The starting design was a small helical binder that rested its third and fourth helices, and the loop between them, against a DUF448 domain-containing protein from the Terrabacteria group. All structures and binding effects described here were inferred by computation, not observed.

Target sequence: MDEQKIIRKCTACSKELSRDKLIKITVNNQKEVEIMPDSKFFGRSAYICKDIDCIEKAFKKGRIFKILKIKQDETLKEKIRAVLEN

Starting binder sequence: MEKMIEELKQNQSLKTARRQVKKLRRMRRKLLKKMGSSDIGRSFLSDLEVMVDGLENADSDEMVKNIIQSLIDLMENMLAQ

On the binder's third helix, Asp47 and Val50 met the target around Asn28 and Asn29, Asp53 formed a salt bridge with target Arg44, and Asn57 lay against target Lys24, Ser45 and Tyr47. In the binder's loop, Ala58 and Asp59 faced the target's basic Arg8, Arg19 and Lys24. The fourth helix covered a target loop, with binder Glu62, Met63 and Asn66 at Ser39, and binder Ile67 and Ser70 at Phe42. Every swap below was made in the binder, on the running best, which began as this design.

The first mutant, Gly54→Tyr, came out far behind in the prediction. Gly54, in the third helix, had only grazed target Gly43, and with tyrosine there the binder had no reliable placement. Glycine lets a helix approach a surface closely, so the ring probably lacked room.

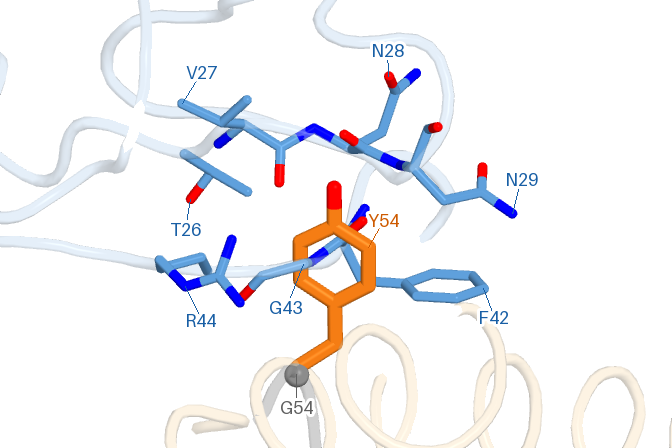
Gly54→Tyr overlaid on the earlier pose near target Phe42, Gly43 and Arg44, with the old side chain gray, the new one orange and target residues blue. In every panel, a dashed line is a polar contact in that particular model; the discussion ignores those that don't recur across predictions.

Arg18→His with Val50→Ser made the modelled interaction much weaker, leaving the binding position uncertain. Arg18 had no lasting target contact, whereas Val50 had rested against target Asn28 and Asn29. Replacing that branched, nonpolar group with a small hydroxyl is the likelier cause, though the swaps were not separated.

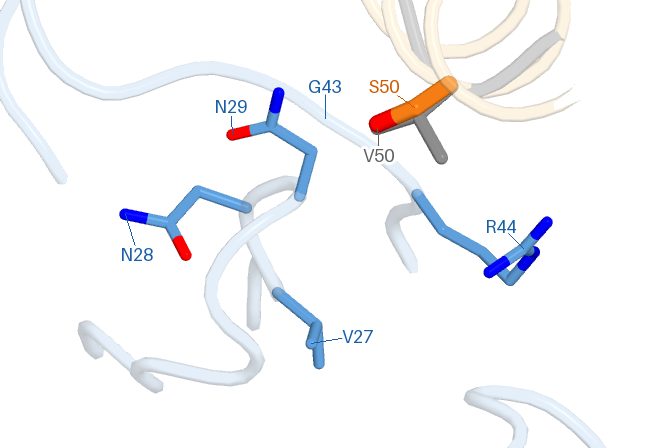
Val50→Ser superposed on the earlier pose beside target Asn28 and Asn29.

Lys15→Arg with Ser70→Ala came out ahead in the prediction and became the running best. Neither residue at position 15, in the second helix, held a steady contact. Ala70 lay against target Phe42 as serine had. A methyl group plausibly suits an aromatic ring better than a hydroxyl does, and alanine favors helices, but the credit belongs to the pair.

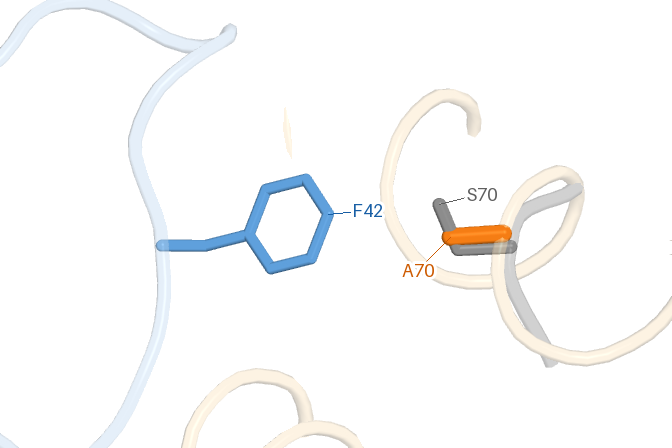
Ser70→Ala next to target Phe42.

Asp53→Gln with Glu62→Thr was expected to hurt badly. Asp53 had paired with target Arg44, and Glu62 had hydrogen-bonded to target Ser39. The mutant gave up both negative charges against a target face rich in basic residues, which may explain why no convincing complex emerged.

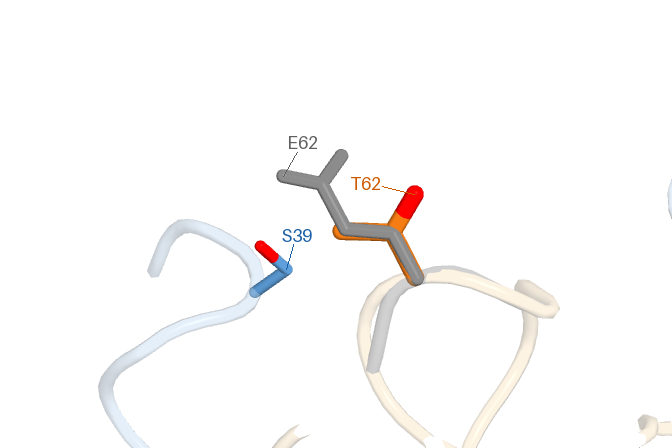
Glu62→Thr shown on the earlier pose with target Ser39.

With Ala58→Trp and Ser60→Lys, the design fell far behind in the prediction. The backbone of Ala58 had hydrogen-bonded to target Arg8, while Ser60 only brushed target Glu3 and Ser39. The mutant found no settled position. Either a bulky ring in the loop or a positive charge near the basic patch could have been responsible.

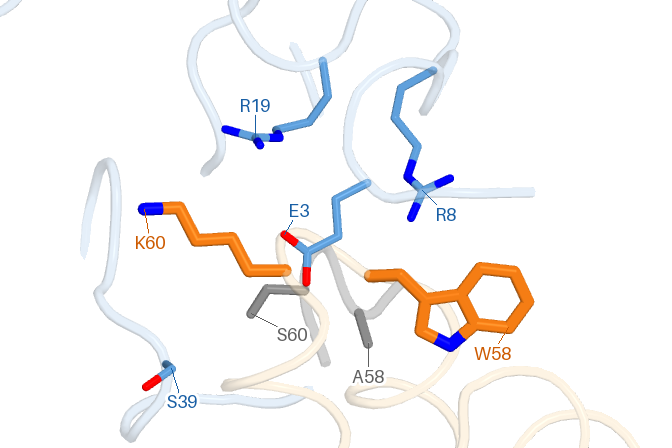
Ala58→Trp and Ser60→Lys overlaid on the earlier pose among target Glu3, Arg8, Arg19 and Ser39.

Ala58→Met with Asn66→Arg also greatly weakened the modelled interaction, and its docking was unreliable. Besides enlarging the loop residue at target Arg8, it removed the amide through which Asn66 bonded to both the backbone and side chain of target Ser39. A long, charged arginine would be unlikely to reproduce that short-range fit.

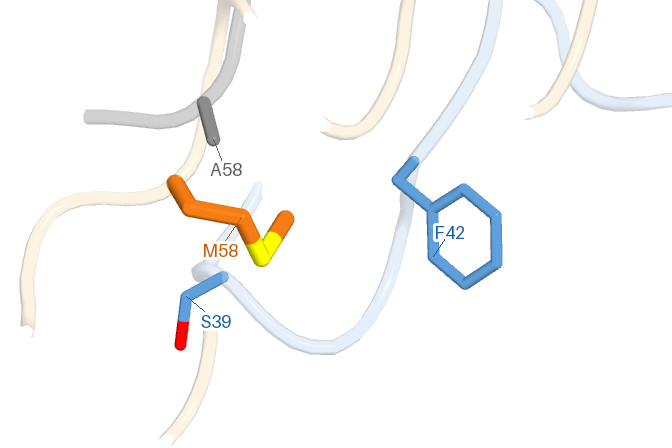
Ala58→Met shown with target Ser39 and Phe42.

The mutant combining Ala58→Val and Asp59→Tyr was expected to hurt severely. Asp59 had formed salt bridges with target Arg8 and Lys24 and lain against Arg19. Tyrosine cannot supply that charge, and valine restricts the backbone more than alanine does. Either could account for the lack of a well-defined complex.

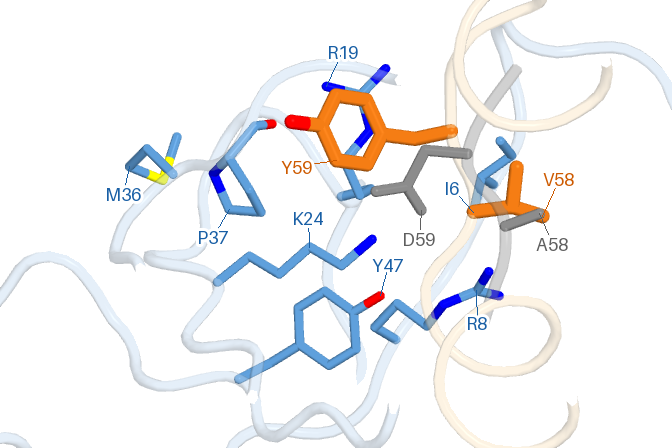
Asp59→Tyr and Ala58→Val superposed on the earlier pose near target Arg8, Arg19 and Lys24.

Gly54→Ala with Asp59→Leu finished far behind in the prediction, again without a dependable placement. Leucine would put a hydrocarbon where target Arg8 and Lys24 had found a counter-charge. Because that alone might be enough, this mutant could not show whether position 54 tolerated even a methyl group.

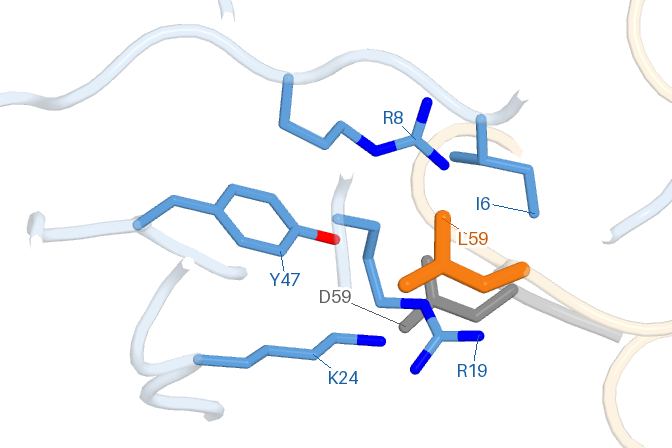
Asp59→Leu shown on the earlier pose among target Arg8, Arg19 and Lys24.

Ile67→Val strengthened the modelled interaction and was carried into the running best. Valine kept isoleucine's contact with target Phe42, and binder Met63 now leaned on that ring too. Trimming one carbon may have let the fourth helix settle more snugly while keeping the contact nonpolar.

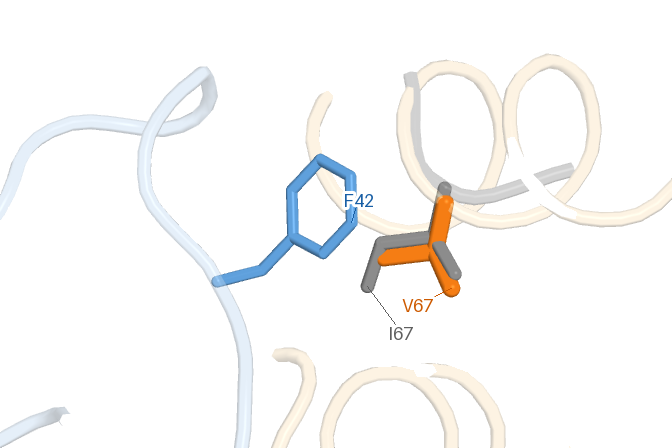
Ile67→Val beside target Phe42.

For Leu14→Met with Ala58→Phe, the modelled interaction became far weaker and the arrangement uncertain. Leu14 had only skimmed target Asp2, Glu3 and Ile6, whereas Ala58 had bonded through its backbone to target Arg8. Every enlargement of Ala58 had now fared poorly, suggesting that this loop position needed to stay small, although each came with a second swap.

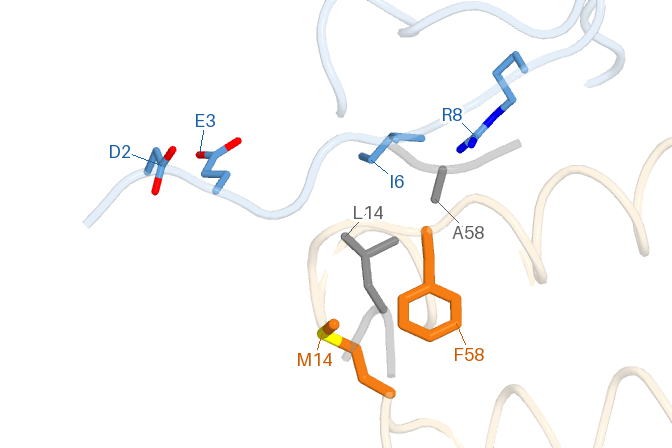
Ala58→Phe and Leu14→Met with target Asp2, Glu3, Ile6 and Arg8.

Asp47→Glu with Asp59→Asn came out well behind in the prediction, by a large margin and with no secure placement. Asp47 had hydrogen-bonded to target Asn29, and glutamate would lengthen its reach. In the running best, Asp59 bridged to target Arg19 as well as Arg8 and Lys24. Asparagine keeps its shape but not its charge, so charge may be what mattered, though a cost from Glu47 cannot be excluded.

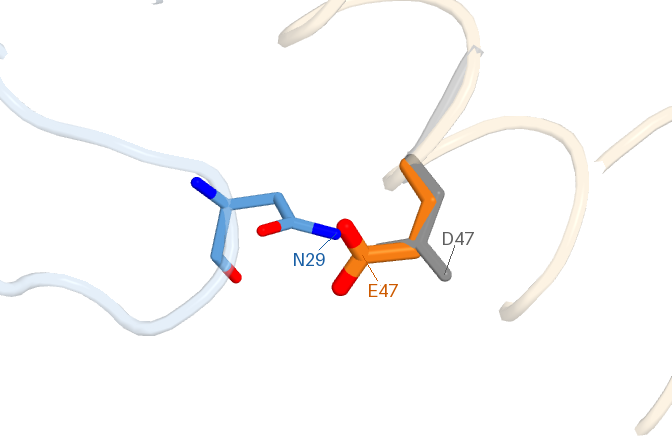
Asp47→Glu overlaid on the earlier pose beside target Asn29.

Gly54→Leu with Met63→Ile was expected to hurt greatly, and gave no trustworthy complex. Gly54 had lain just within reach of target Phe42 and Gly43, while Met63 had rested on target Ser39 and Phe42. Leucine probably crowded the gap at position 54, and the stiffer, branched isoleucine may also have fitted poorly.

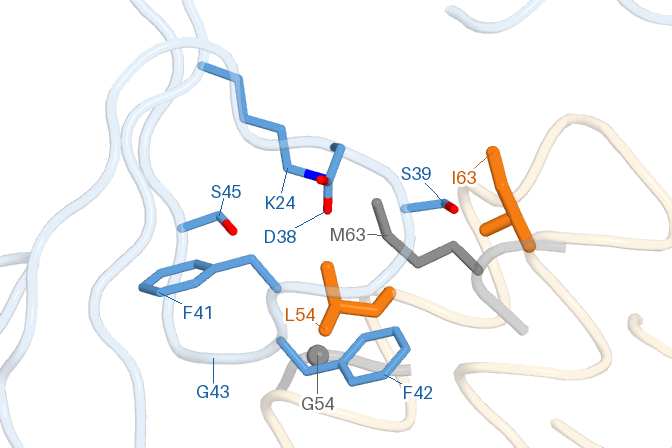
Met63→Ile and Gly54→Leu near target Ser39, Phe42 and Gly43.

On its own, Met51→Asn left the design far behind in the prediction. Met51, in the third helix, had made only glancing contact with target Asn29. The binder now sat differently, with Asn51 just brushing target Phe42. Such faint contacts do not explain the loss, but methionine may have supported the binder's own nonpolar packing.

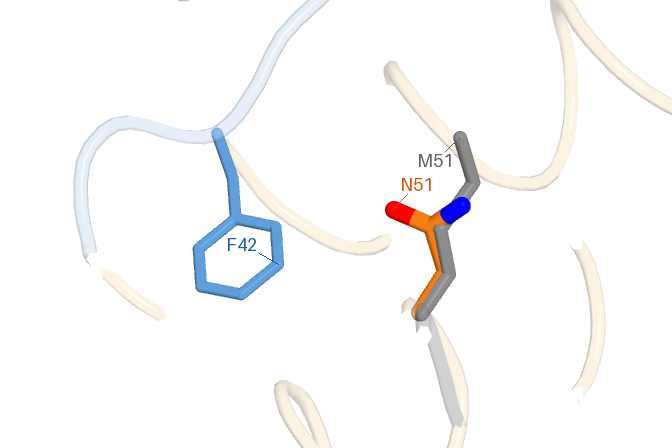
Met51→Asn near target Phe42, with the old binder superposed on the new pose.

Ser43→Lys with Met63→Asn was expected to help, and both swaps joined the running best. Binder position 43 made no steady contact before or after. Asn63 gave up methionine's contact with target Phe42 but stayed against Ser39 and gained a hydrogen bond to its backbone, a natural role for a short amide beside a loop. Elsewhere, the backbone of binder Asn57 bonded to target Arg8 and binder Asn66 met target Lys40, while binder Glu49 lost a salt bridge to target Lys69. The contacts point toward Asn63, but it was not tested alone.

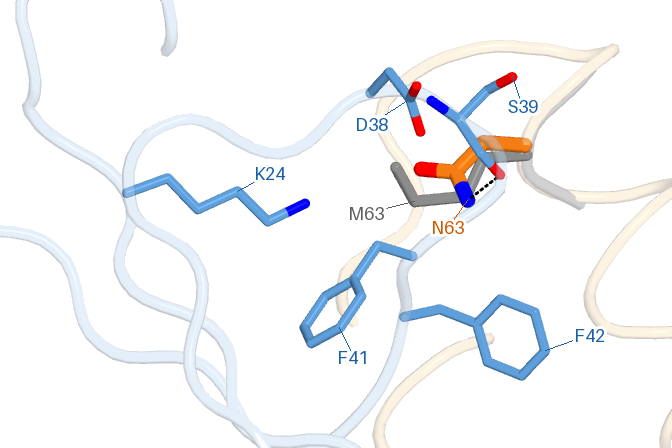
Met63→Asn beside target Asp38, Ser39, Phe41 and Phe42.

Met51→Leu with Ala70→Pro sharply weakened the modelled interaction. Leu51 pressed against target Phe42, which methionine had only grazed, and Pro70 still touched that ring, but binder Val50 lost contact with target Asn28. Proline lacks the backbone hydrogen a helix needs and may have distorted the fourth helix. Leucine could also have disturbed the packing around position 51.

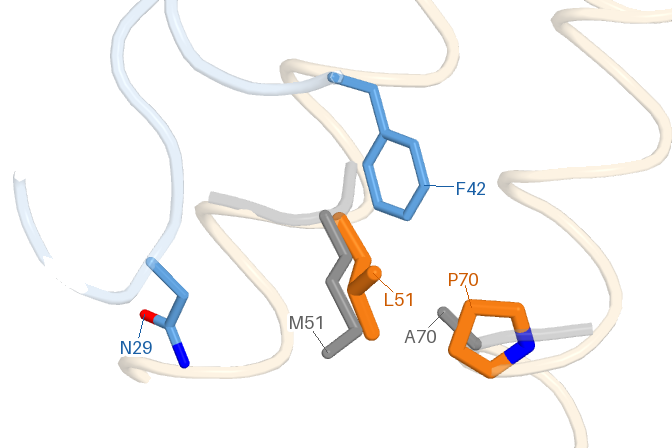
Met51→Leu and Ala70→Pro with target Asn29 and Phe42.

The single swap Val50→Ala came out behind in the prediction. Valine had spanned target Asn28 and Asn29, but alanine reached only Asn29. Together with the earlier serine mutant, this suggested that the position needed enough bulk to cover both residues.

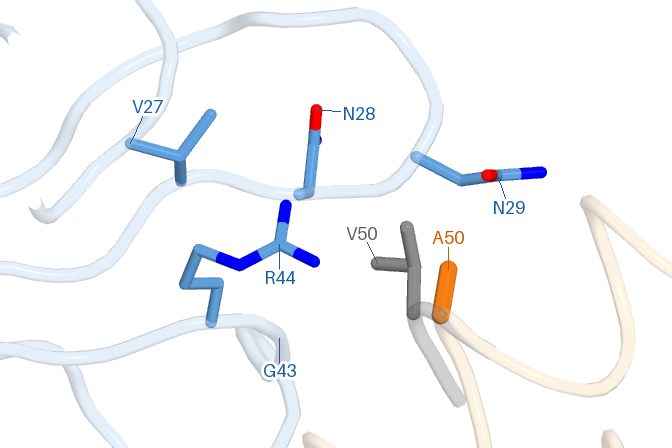
Val50→Ala beside target Asn28 and Asn29.

Asp53→Thr made the modelled interaction much weaker. Threonine still touched target Arg44 but could not form aspartate's salt bridge. Binder Asn57 gained hydrogen bonds to the backbone of target Gly43 and, through its own backbone, to Tyr47. However, binder Val50 lost target Asn28, and the backbones of binder Glu56 and Asn57 let go of target Arg8. The charge pair seems to have held the whole helix in register.

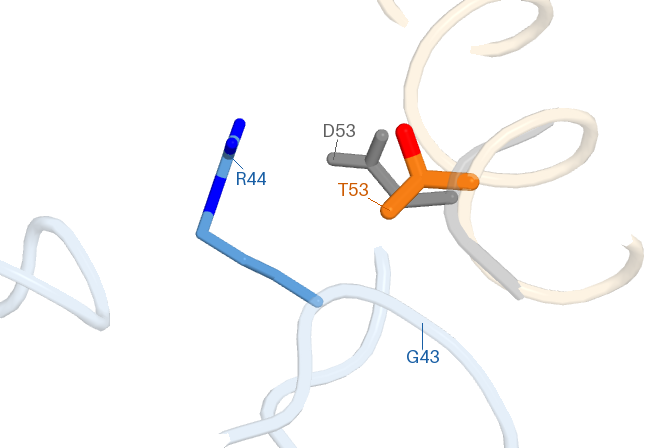
Asp53→Thr next to target Gly43 and Arg44.

Asn57→Trp with Asn66→His was expected to hurt heavily, and no clear binding position remained. Asn57 had bonded through its backbone to target Arg8 and Lys24, nestled against Ser45 and Tyr47, and hydrogen-bonded to Tyr47. Asn66 had bonded to target Ser39 and touched Lys40. Larger rings probably could not stand in for these compact amides, though their separate costs are unknown.

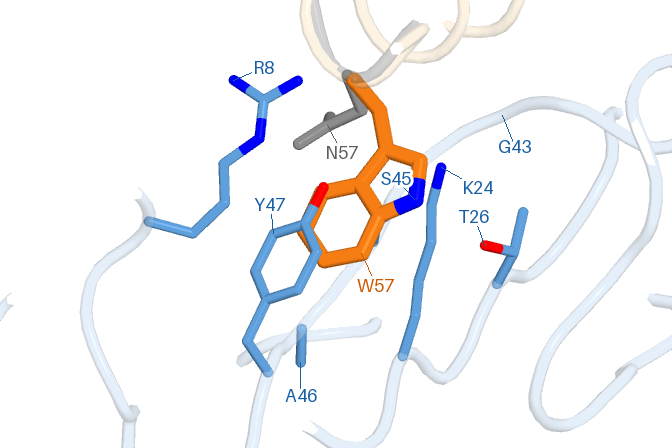
Asn57→Trp overlaid on the earlier pose among target Arg8, Lys24, Ser45 and Tyr47.

Arg15→Trp with Asn63→Gln ended far behind in the prediction. Arg15 had brushed target Met1, and tryptophan made no steady contact. Gln63 still touched target Ser39, but its backbone partner became target Phe41. Binder Asn66 lost target Lys40, and binder Asn57 traded its side-chain bond to target Tyr47 for a backbone one. The longer amide may have shifted the fit, although tryptophan could have contributed.

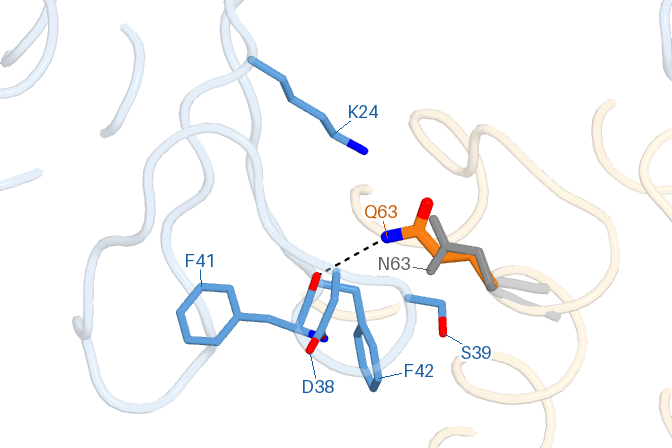
Asn63→Gln beside target Ser39, Phe41 and Phe42.

The overall best design carried Lys15→Arg, Ser43→Lys, Met63→Asn, Ile67→Val and Ser70→Ala. It came out far ahead of the start in the prediction, with a confidently modelled interface.

Final binder sequence: MEKMIEELKQNQSLRTARRQVKKLRRMRRKLLKKMGSSDIGRKFLSDLEVMVDGLENADSDENVKNVIQALIDLMENMLAQ

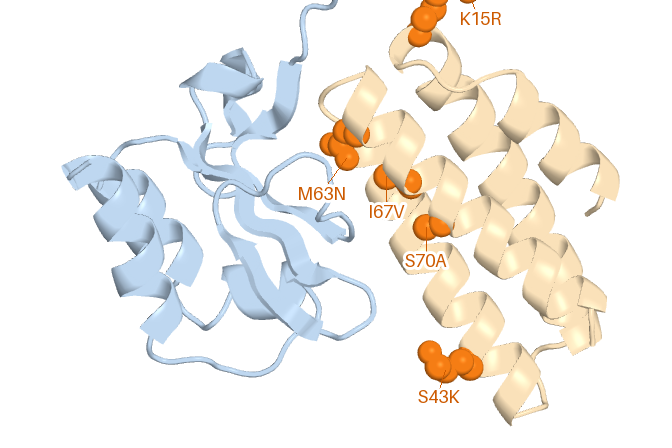
The whole final complex, with the target pale blue, the binder pale orange and side chains that differ from the start as orange spheres.

The predictions favor a binder that meets this target's positive charges with acids: Asp59 among target Arg8, Arg19 and Lys24, and Asp53 at target Arg44, which binder Glu49 also reached in the final design. They favor compact polar groups for hydrogen bonding, with Asn57 at target Tyr47, Asn63 and Asn66 at target Ser39, and Asp47 at target Asn29. Modest nonpolar side chains suit the remaining patches, with Val67 and Ala70 on target Phe42 and Val50 across target Asn28 and Asn29.

On the binder, the predictions also favor keeping Gly54 and Ala58 small and leaving Met51 in place. They argue against neutralizing Asp53 or Asp59, shrinking Val50, enlarging the interface asparagines, or putting proline in the fourth helix. The evidence is most direct for positions 50, 51, 53, 54 and 67, where single swaps were tested, while the other preferences rest on paired swaps and modelled contacts.